Designing a minibinder for ribosomal RNA large subunit methyltransferase H

How can a small protein hold on to a surface that is partly greasy and partly charged? This site, on ribosomal RNA large subunit methyltransferase H from Bacteroidota, mixes hydrophobic side chains with arginines, acidic residues and exposed loop backbone. A partner must cover the nonpolar parts while compensating any polar group it pulls away from water.

The target sequence is: MKLRLLAIGKTSGKHYPALMDDYIARISRYNAFEYREMQVATGTKTPEAVQMEKEGQAILKHMAPQERMVLLDAGGASLDSVSFSNYVETLRETGTRQVCFVIGGPYGFSPAVRAAAAESISLSPMTFTHQMVRLIFLEQLYRAFTIINNEPYHHS

The starting binder, of 83 residues, is: QASFFFYDNPEAEKLEDEFEEPMAALYEKHRAKLAEKAPGMSDEELEAFMDEYYEKQRDELMGFMAKYERFFREHGADDDDDQ

Backbone model:
Amino acid sequence: MKLRLLAIGKTSGKHYPALMDDYIARISRYNAFEYREMQVATGTKTPEAVQMEKEGQAILKHMAPQERMVLLDAGGASLDSVSFSNYVETLRETGTRQVCFVIGGPYGFSPAVRAAAAESISLSPMTFTHQMVRLIFLEQLYRAFTIINNEPYHHS
Amino acid sequence: QASFFFYDNPEAEKLEDEFEEPMAALYEKHRAKLAEKAPGMSDEELEAFMDEYYEKQRDELMGFMAKYERFFREHGADDDDDQ
Repeated sequence: MKLRLLAIGKTSGKHYPALMDDYIARISRYNAFEYREMQVATGTKTPEAVQMEKEGQAILKHMAPQERMVLLDAGGASLDSVSFSNYVETLRETGTRQVCFVIGGPYGFSPAVRAAAAESISLSPMTFTHQMVRLIFLEQLYRAFTIINNEPYHHS
Repeated sequence: QASFFFYDNPEAEKLEDEFEEPMAALYEKHRAKLAEKAPGMSDEELEAFMDEYYEKQRDELMGFMAKYERFFREHGADDDDDQ
């Protein structure tokens, strides 16, 4: 199984890139993993709906054939760390070859992206800044692998 | 419009800065200790050293999440209406 995280927009902040790279390196020891940022260039006064649609087109074009697209979305199915670990294990056990988790732009996902997604999940009922969402997802994915492998990290 | 983002919230940004600096300091301290001590460590000692760092990093994140949850509860109740 190959896992990816696709995030719309650059990671900002002084230290977030290094902190994210640390989690990415740890995840990569358990499973093939790729992190990708995608910038969708629009004008500074582009309407929200136009930005959302352009981001959606770019997301859909980025997906490989047969890749399972999973949206990270506050309105998605709520999973705690144990439930998320079970979800990841189930993907692997059912022979899913390629999975892309997607963190959208500030306006959310276009209807076309939502229609193409296999599912939407939520790892927290809260909302965060764009860089913090990425770090939290990476920590939660790492934690999921420690649960799957019965390692001390997940013992909170 | 289901997004994980706090759009233009200075208090959310302040809380995230209060998390970012301690986490970065922990990371830099760990890297310095690792560079100094790793050549003299057995495999078991190195594993324990790394596990200690991962637990500290986890604890820092969990502390932030608890603080952020309180912030979200206080502002999410105000922001969940039809503003």

The binder meets the target with an N-terminal loop and two helices. Each mutant is made from the best design so far, the incumbent, and compared with it. All structures and effects come from computation, and none was measured in an experiment.

1. What does aspartate in place of Met50, in the binder's second helix, do? It is predicted to strengthen binding greatly. The methionine has no steady contact, whereas the aspartate forms a salt bridge with the target's Arg26, so an idle position probably gains from complementing a positive charge. Nearby, the binder's Tyr54 takes over hydrogen bonding to the target's Asp22. This mutant becomes the incumbent.

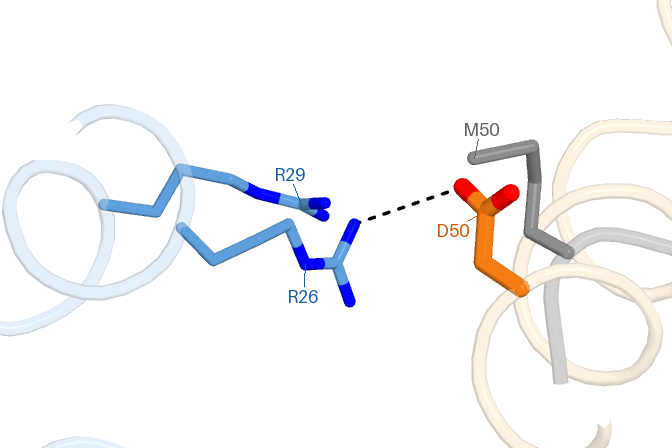
Aspartate in place of Met50 near the target's Arg26 and Arg29, with the old side chain gray, the new one orange and target residues blue. Throughout, dashed lines are the polar contacts of just the one model drawn; a bond that most other predictions lack is treated as absent in the text.

2. How does the binder fare with proline in place of loop residue Phe5 and glutamine in place of Tyr54? It comes out far behind in the prediction. Proline trades the phenylalanine's contacts around the target's His130 for Thr127, and glutamine hydrogen-bonds to the target's Tyr142 instead of Asp22. The pose shifts, and the binder's Phe4 loses its backbone hydrogen bond to the target's Phe128. Either mutation could be responsible.

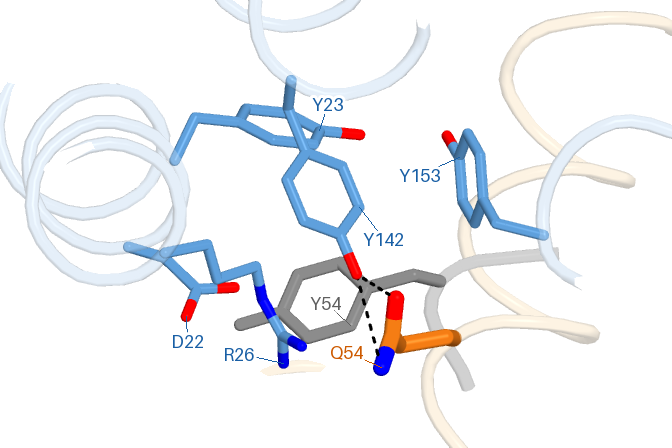
Glutamine in place of Tyr54, with the target's Asp22, Tyr23, Arg26, Tyr142 and Tyr153.

3. What about tyrosine in place of Glu47, in the second helix? The mutant is expected to be a weaker binder. Glutamate only grazes the target's Arg29, while tyrosine rests against Arg26 and Arg29 and hydrogen-bonds to Tyr30 and Glu151. These additions may not repay the removal of a negative charge beside the arginines.

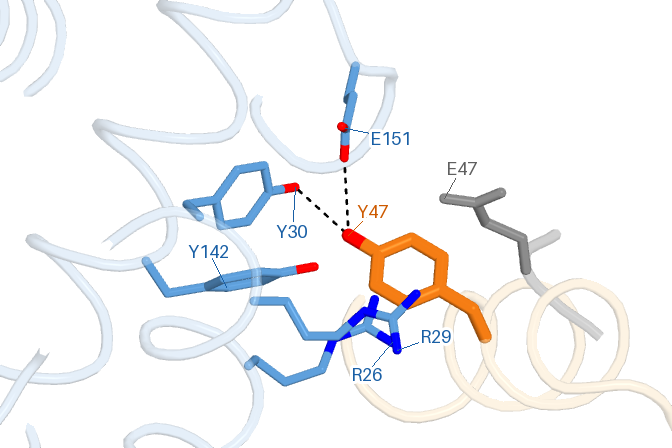
Tyrosine in place of Glu47, with the target's Arg26, Arg29, Tyr30 and Glu151.

4. What follows from valine in place of Met23, in the first helix? Predicted binding weakens sharply. Methionine lies against the target's Leu19 and Leu135, but the mutant cannot be placed reliably on the target. Valine is shorter and, branching close to the backbone, less suited to a helix, and either property might matter.

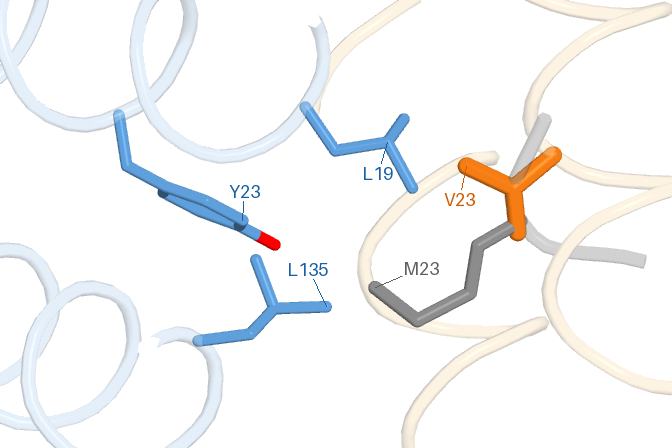
Valine in place of Met23, with the target's Leu19, Tyr23 and Leu135.

5. Does aspartate in place of Arg58, in the second helix, change the picture? It is predicted to weaken binding. Arginine packs against the target's Glu139 and Arg143, despite sharing the latter's charge. Aspartate forms a salt bridge with Arg143 but sits near Glu139, apparently exchanging one repulsion for another. The bridge from the binder's Asp50 also disappears.

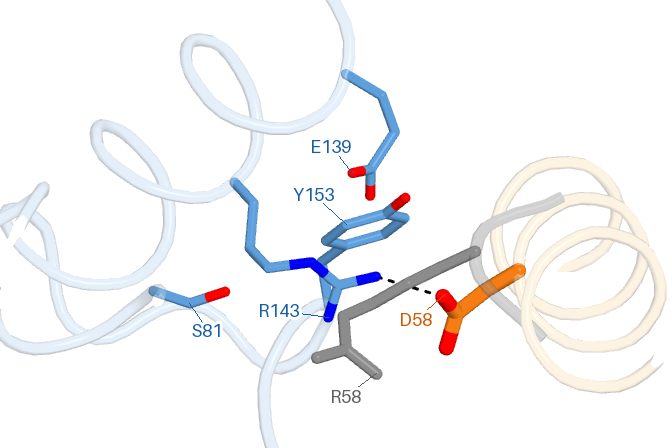
Aspartate in place of Arg58, with the target's Ser81, Glu139, Arg143 and Tyr153.

6. What happens with serine in place of Ala24, in the first helix? The mutant falls behind in the prediction. Both residues touch the target's His15, and serine adds a hydrogen bond to it, but the binder's Asp50 and Tyr54 lose their bonds to the target's Arg26 and Asp22 side chains. The hydroxyl may disturb how the helices sit.

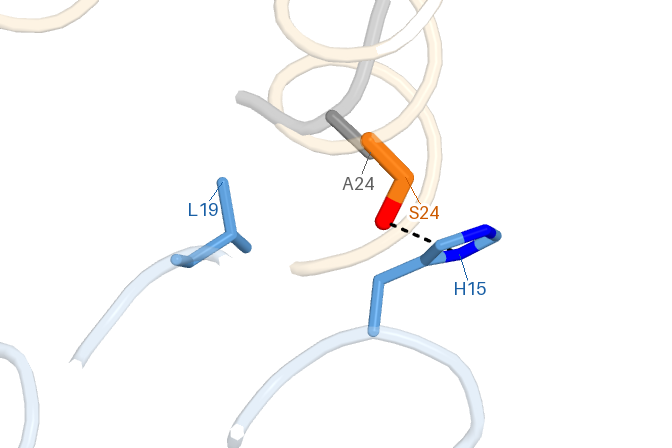
Serine in place of Ala24, with the target's His15 and Leu19.

7. How does tyrosine in place of Phe4, in the N-terminal loop, compare? Predicted binding is about the same. The ring stays against the target's Leu72, Asp73, Ala74 and Val133, and the backbone bond to Phe128 survives. New hydrogen bonds to the target's Ser122 and the Leu123 backbone perhaps only offset the hydroxyl's lost bonds to water.

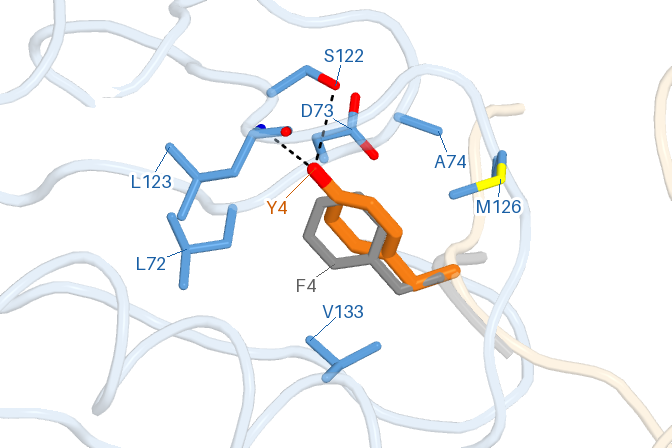
Tyrosine in place of Phe4, with the target's Leu72, Asp73, Ala74, Ser122, Leu123 and Val133.

8. And leucine in place of Phe4? This mutant comes out roughly level in the prediction. Leucine keeps no steady contact with the target, giving up both the ring's packing and the backbone bond. The contacts do not explain why so little changes.

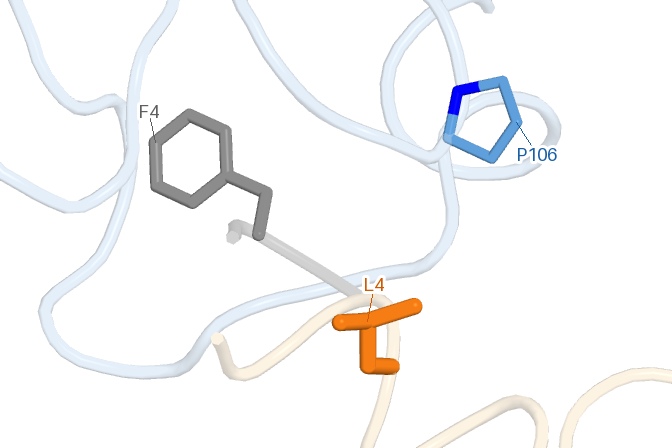
Leucine in place of Phe4, with the old binder overlaid on the new pose and the target's Pro106 drawn.

9. What comes of proline in place of Glu16, in the first helix, with phenylalanine in place of Tyr54? The mutant is expected to be a much weaker binder, and no dependable pose emerges. Glutamate had hydrogen-bonded to the target's Thr129, and tyrosine to Asp22. Neither new side chain can do so, and proline tends to break helices, but their separate effects are unknown.

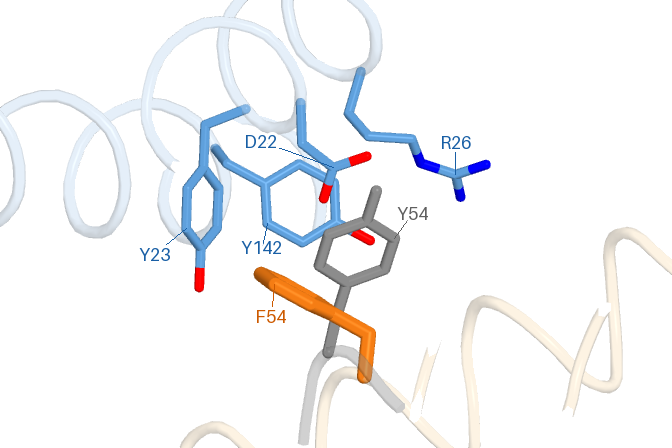
Phenylalanine in place of Tyr54, overlaid on the earlier design's pose, with the target's Asp22, Tyr23, Arg26 and Tyr142.

10. Does phenylalanine in place of Leu15, in the first helix, matter? It leaves predicted binding essentially unchanged. Both side chains merely brush the target's Met132, so the larger ring seems to find little more to cover.

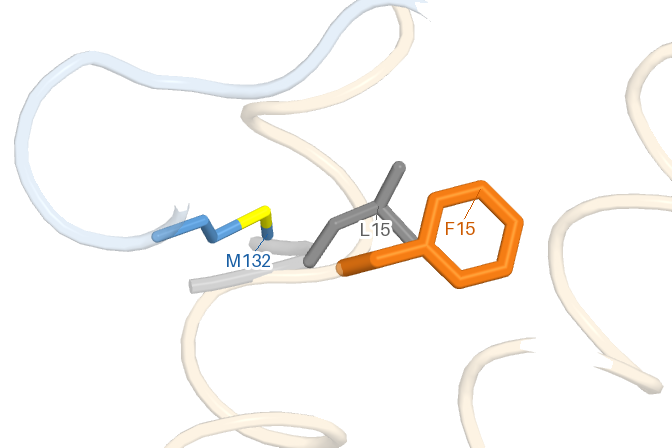
Phenylalanine in place of Leu15, with the target's Met132.

11. What does leucine in place of Ala24 bring? It is predicted to weaken binding greatly. Leucine still meets the target's His15, but the binder's Glu20 loses its hydrogen bond to the target's Lys14 backbone. Together with the serine mutant, this suggests a close approach with little room for anything beyond a methyl group.

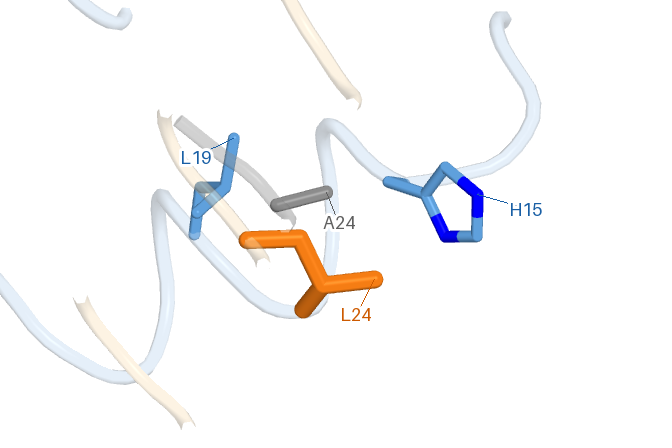
Leucine in place of Ala24, with the target's His15 and Leu19.

12. How about methionine in place of Glu20, in the first helix? The prediction is a near tie. Glutamate hydrogen-bonds to the backbone of the target's Lys14, His15 and Tyr16. Methionine gives up those bonds but extends the packing to the target's Leu19 and Leu135, plausibly an even trade of polar for hydrophobic contact.

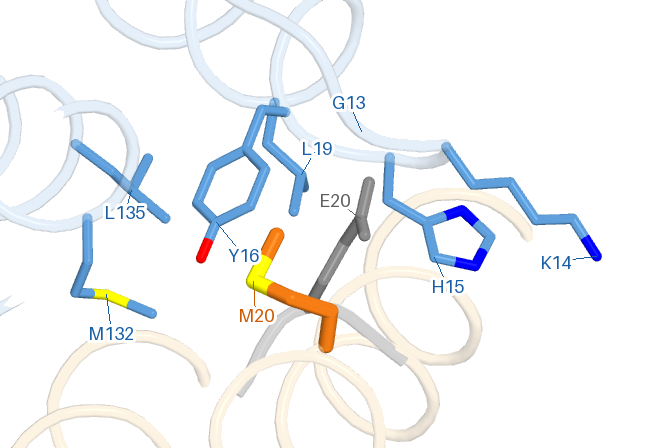
Methionine in place of Glu20, with the target's Lys14, His15, Tyr16, Leu19 and Leu135.

13. What results from arginine in place of Glu20 and glutamate in place of Tyr54? The mutant lands far behind in the prediction. Arginine keeps only part of the hydrogen bonding to the target's backbone. The new glutamate pairs with the target's Arg26 and Arg29, but the ring's contacts with Asp22 and Tyr23 vanish, as does the bridge from the binder's Asp50. The acids may compete, though neither mutation is isolated.

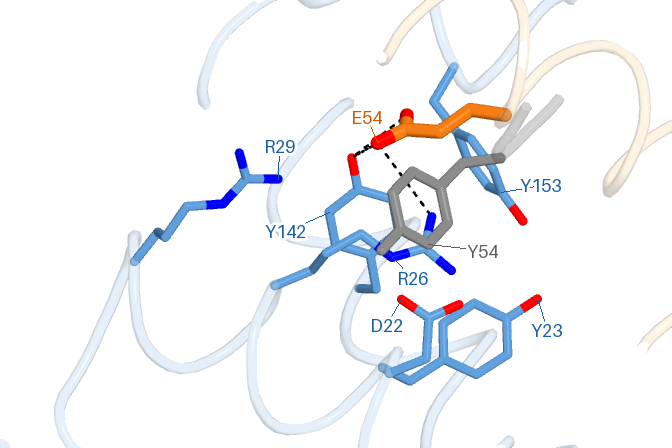
Glutamate in place of Tyr54, with the target's Asp22, Tyr23, Arg26, Arg29 and Tyr142.

14. Where do leucine in place of Phe5 and tyrosine in place of Met23 leave the binder? It is expected to bind more weakly. Leucine only skims the target loop around Gly105, where phenylalanine had packed. The new tyrosine keeps methionine's contacts and hydrogen-bonds to the target's own Tyr23, but the binder's Phe19 loses the target's Leu135. Looser loop packing or crowding could each contribute.

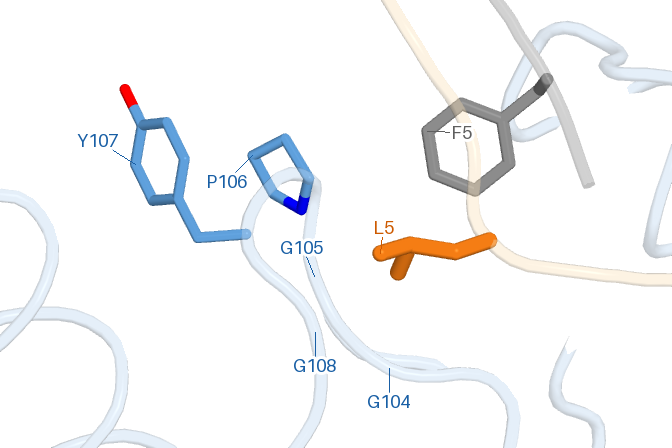
Leucine in place of Phe5, with the old binder overlaid on the new pose and the target's Gly104, Gly105, Pro106 and Tyr107 drawn.

15. What do arginine in place of Asp51 and phenylalanine in place of Gln57, both in the second helix, do? They are predicted to strengthen binding. Asp51 hardly reaches the target, and arginine makes no steady contact. Gln57 only grazes the target's Leu19 and Tyr23, whereas phenylalanine packs against both and Leu135, taking over from the binder's Met23. Covering this nonpolar patch is a plausible cause, although the mutations are not tested apart. This mutant becomes the incumbent, and both are carried forward.

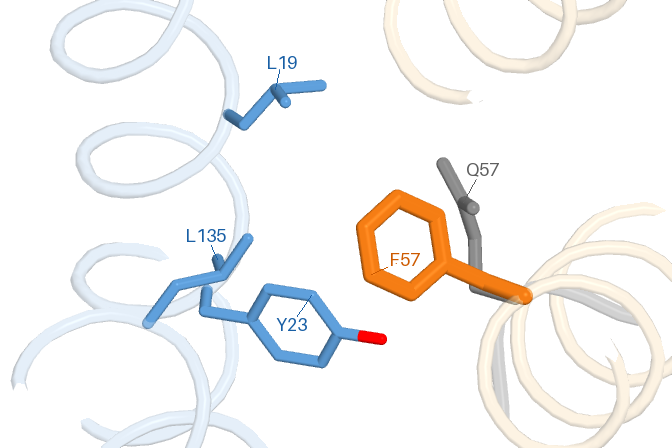
Phenylalanine in place of Gln57, with the target's Leu19, Tyr23 and Leu135.

16. What is the effect of serine in place of Gly40, in the loop between the helices? Predicted binding stays about where it was. Neither residue has a lasting contact with the target, which probably accounts for the indifference.

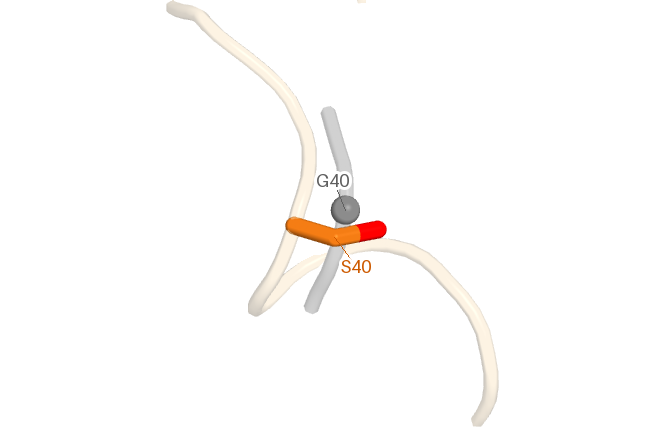
Serine in place of Gly40, with no target residue near enough to draw.

17. How does aspartate in place of Tyr7, in the N-terminal loop, fare? It draws roughly level in the prediction. Tyrosine leans on the target's Pro106, while aspartate hydrogen-bonds to the backbone of His130. Neither interaction seems to offer an advantage.

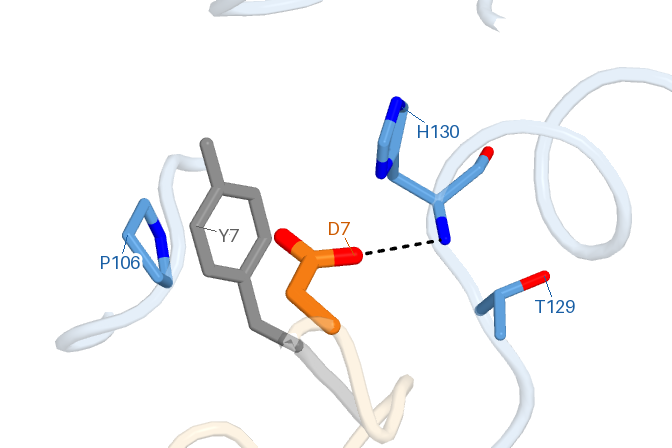
Aspartate in place of Tyr7, with the target's Pro106, Thr129 and His130.

18. What about leucine in place of Phe5 with valine in place of Tyr54? The mutant is expected to bind about as well as the incumbent. Leucine loses steady contact, and valine retains only the target's Tyr142. New contacts, including the binder's Tyr53 on the target's Arg26 and Phe57 on the target's Glu139, may compensate. Neither replaced ring appears indispensable in this background.

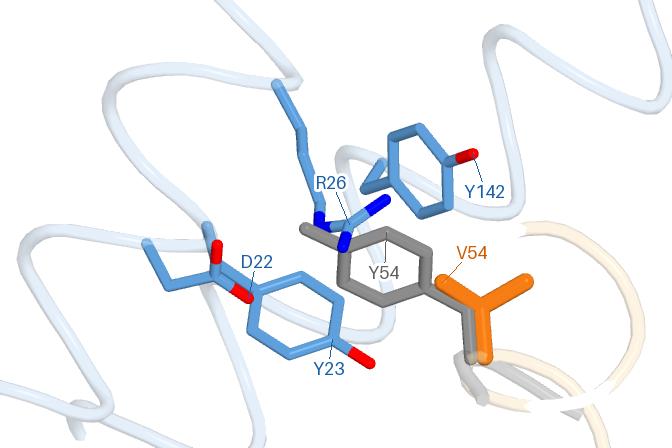
Valine in place of Tyr54, with the target's Asp22, Tyr23, Arg26 and Tyr142.

19. And glutamate in place of Tyr7? Little changes in predicted binding. The packing on the target's Pro106 goes and no steady contact replaces it. As with aspartate, this suggests that the ring contributes little.

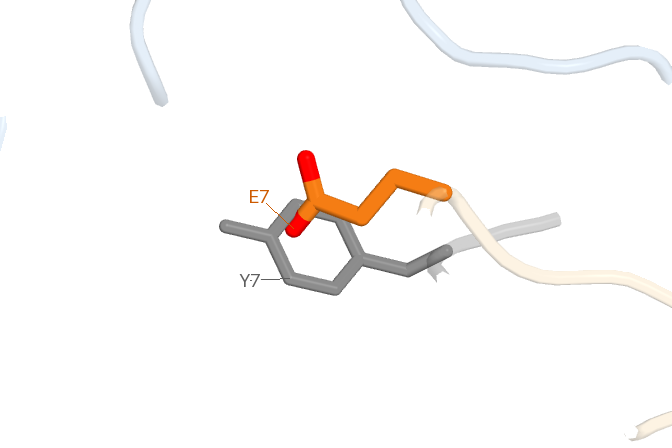
Glutamate in place of Tyr7, with the old binder overlaid on the new pose and no target residue near enough to draw.

The best design overall is mutant 15, which carries Asp50, Arg51 and Phe57. It comes out far ahead of the start in the prediction, with a confidently modelled interface.

Its sequence is: QASFFFYDNPEAEKLEDEFEEPMAALYEKHRAKLAEKAPGMSDEELEAFDREYYEKFRDELMGFMAKYERFFREHGADDDDDQ

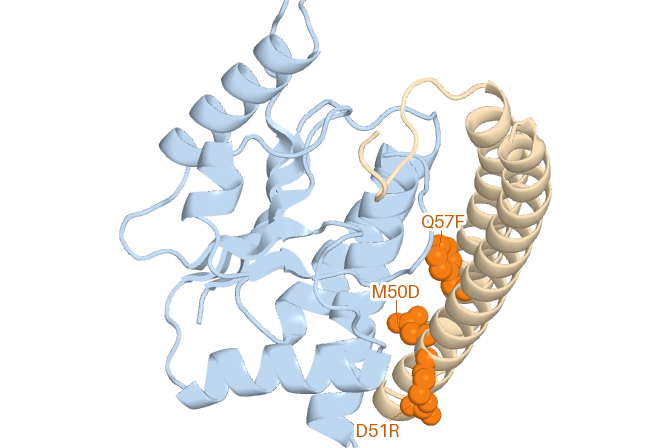
The final complex, with the target pale blue, the binder pale orange and side chains that differ from the start as orange spheres.

What, then, does this target want? The predictions favor acidic side chains facing its Arg26 and Arg29, most clearly aspartate at binder position 50, supported by Glu47. They also favor hydrophobic cover for its Leu19, Tyr23 and Leu135, supplied by the binder's Phe57, which was tested only alongside Arg51. The binder's Phe19, Leu61, Phe64 and Met65 extend that cover over the target's Phe128, Met132 and Ile136, though none was varied.

Among the residues tried, the predictions favor methionine at binder position 23, alanine at 24 and arginine at 58. Position 20 accepts glutamate or methionine. Tyr54 is a reasonable default, since valine is tolerated in one pairing but the other replacements all occur in mutants predicted to be much weaker. The N-terminal loop bonds to the backbone of the target's Phe128, yet tolerates changes at positions 4 and 7.

The predictions argue against valine at 23, serine or leucine at 24, tyrosine at 47, aspartate at 58 and, less certainly, proline at 5 or 16. A new hydrogen bond or salt bridge is no guarantee of stronger predicted binding, especially when it displaces contacts the binder already has.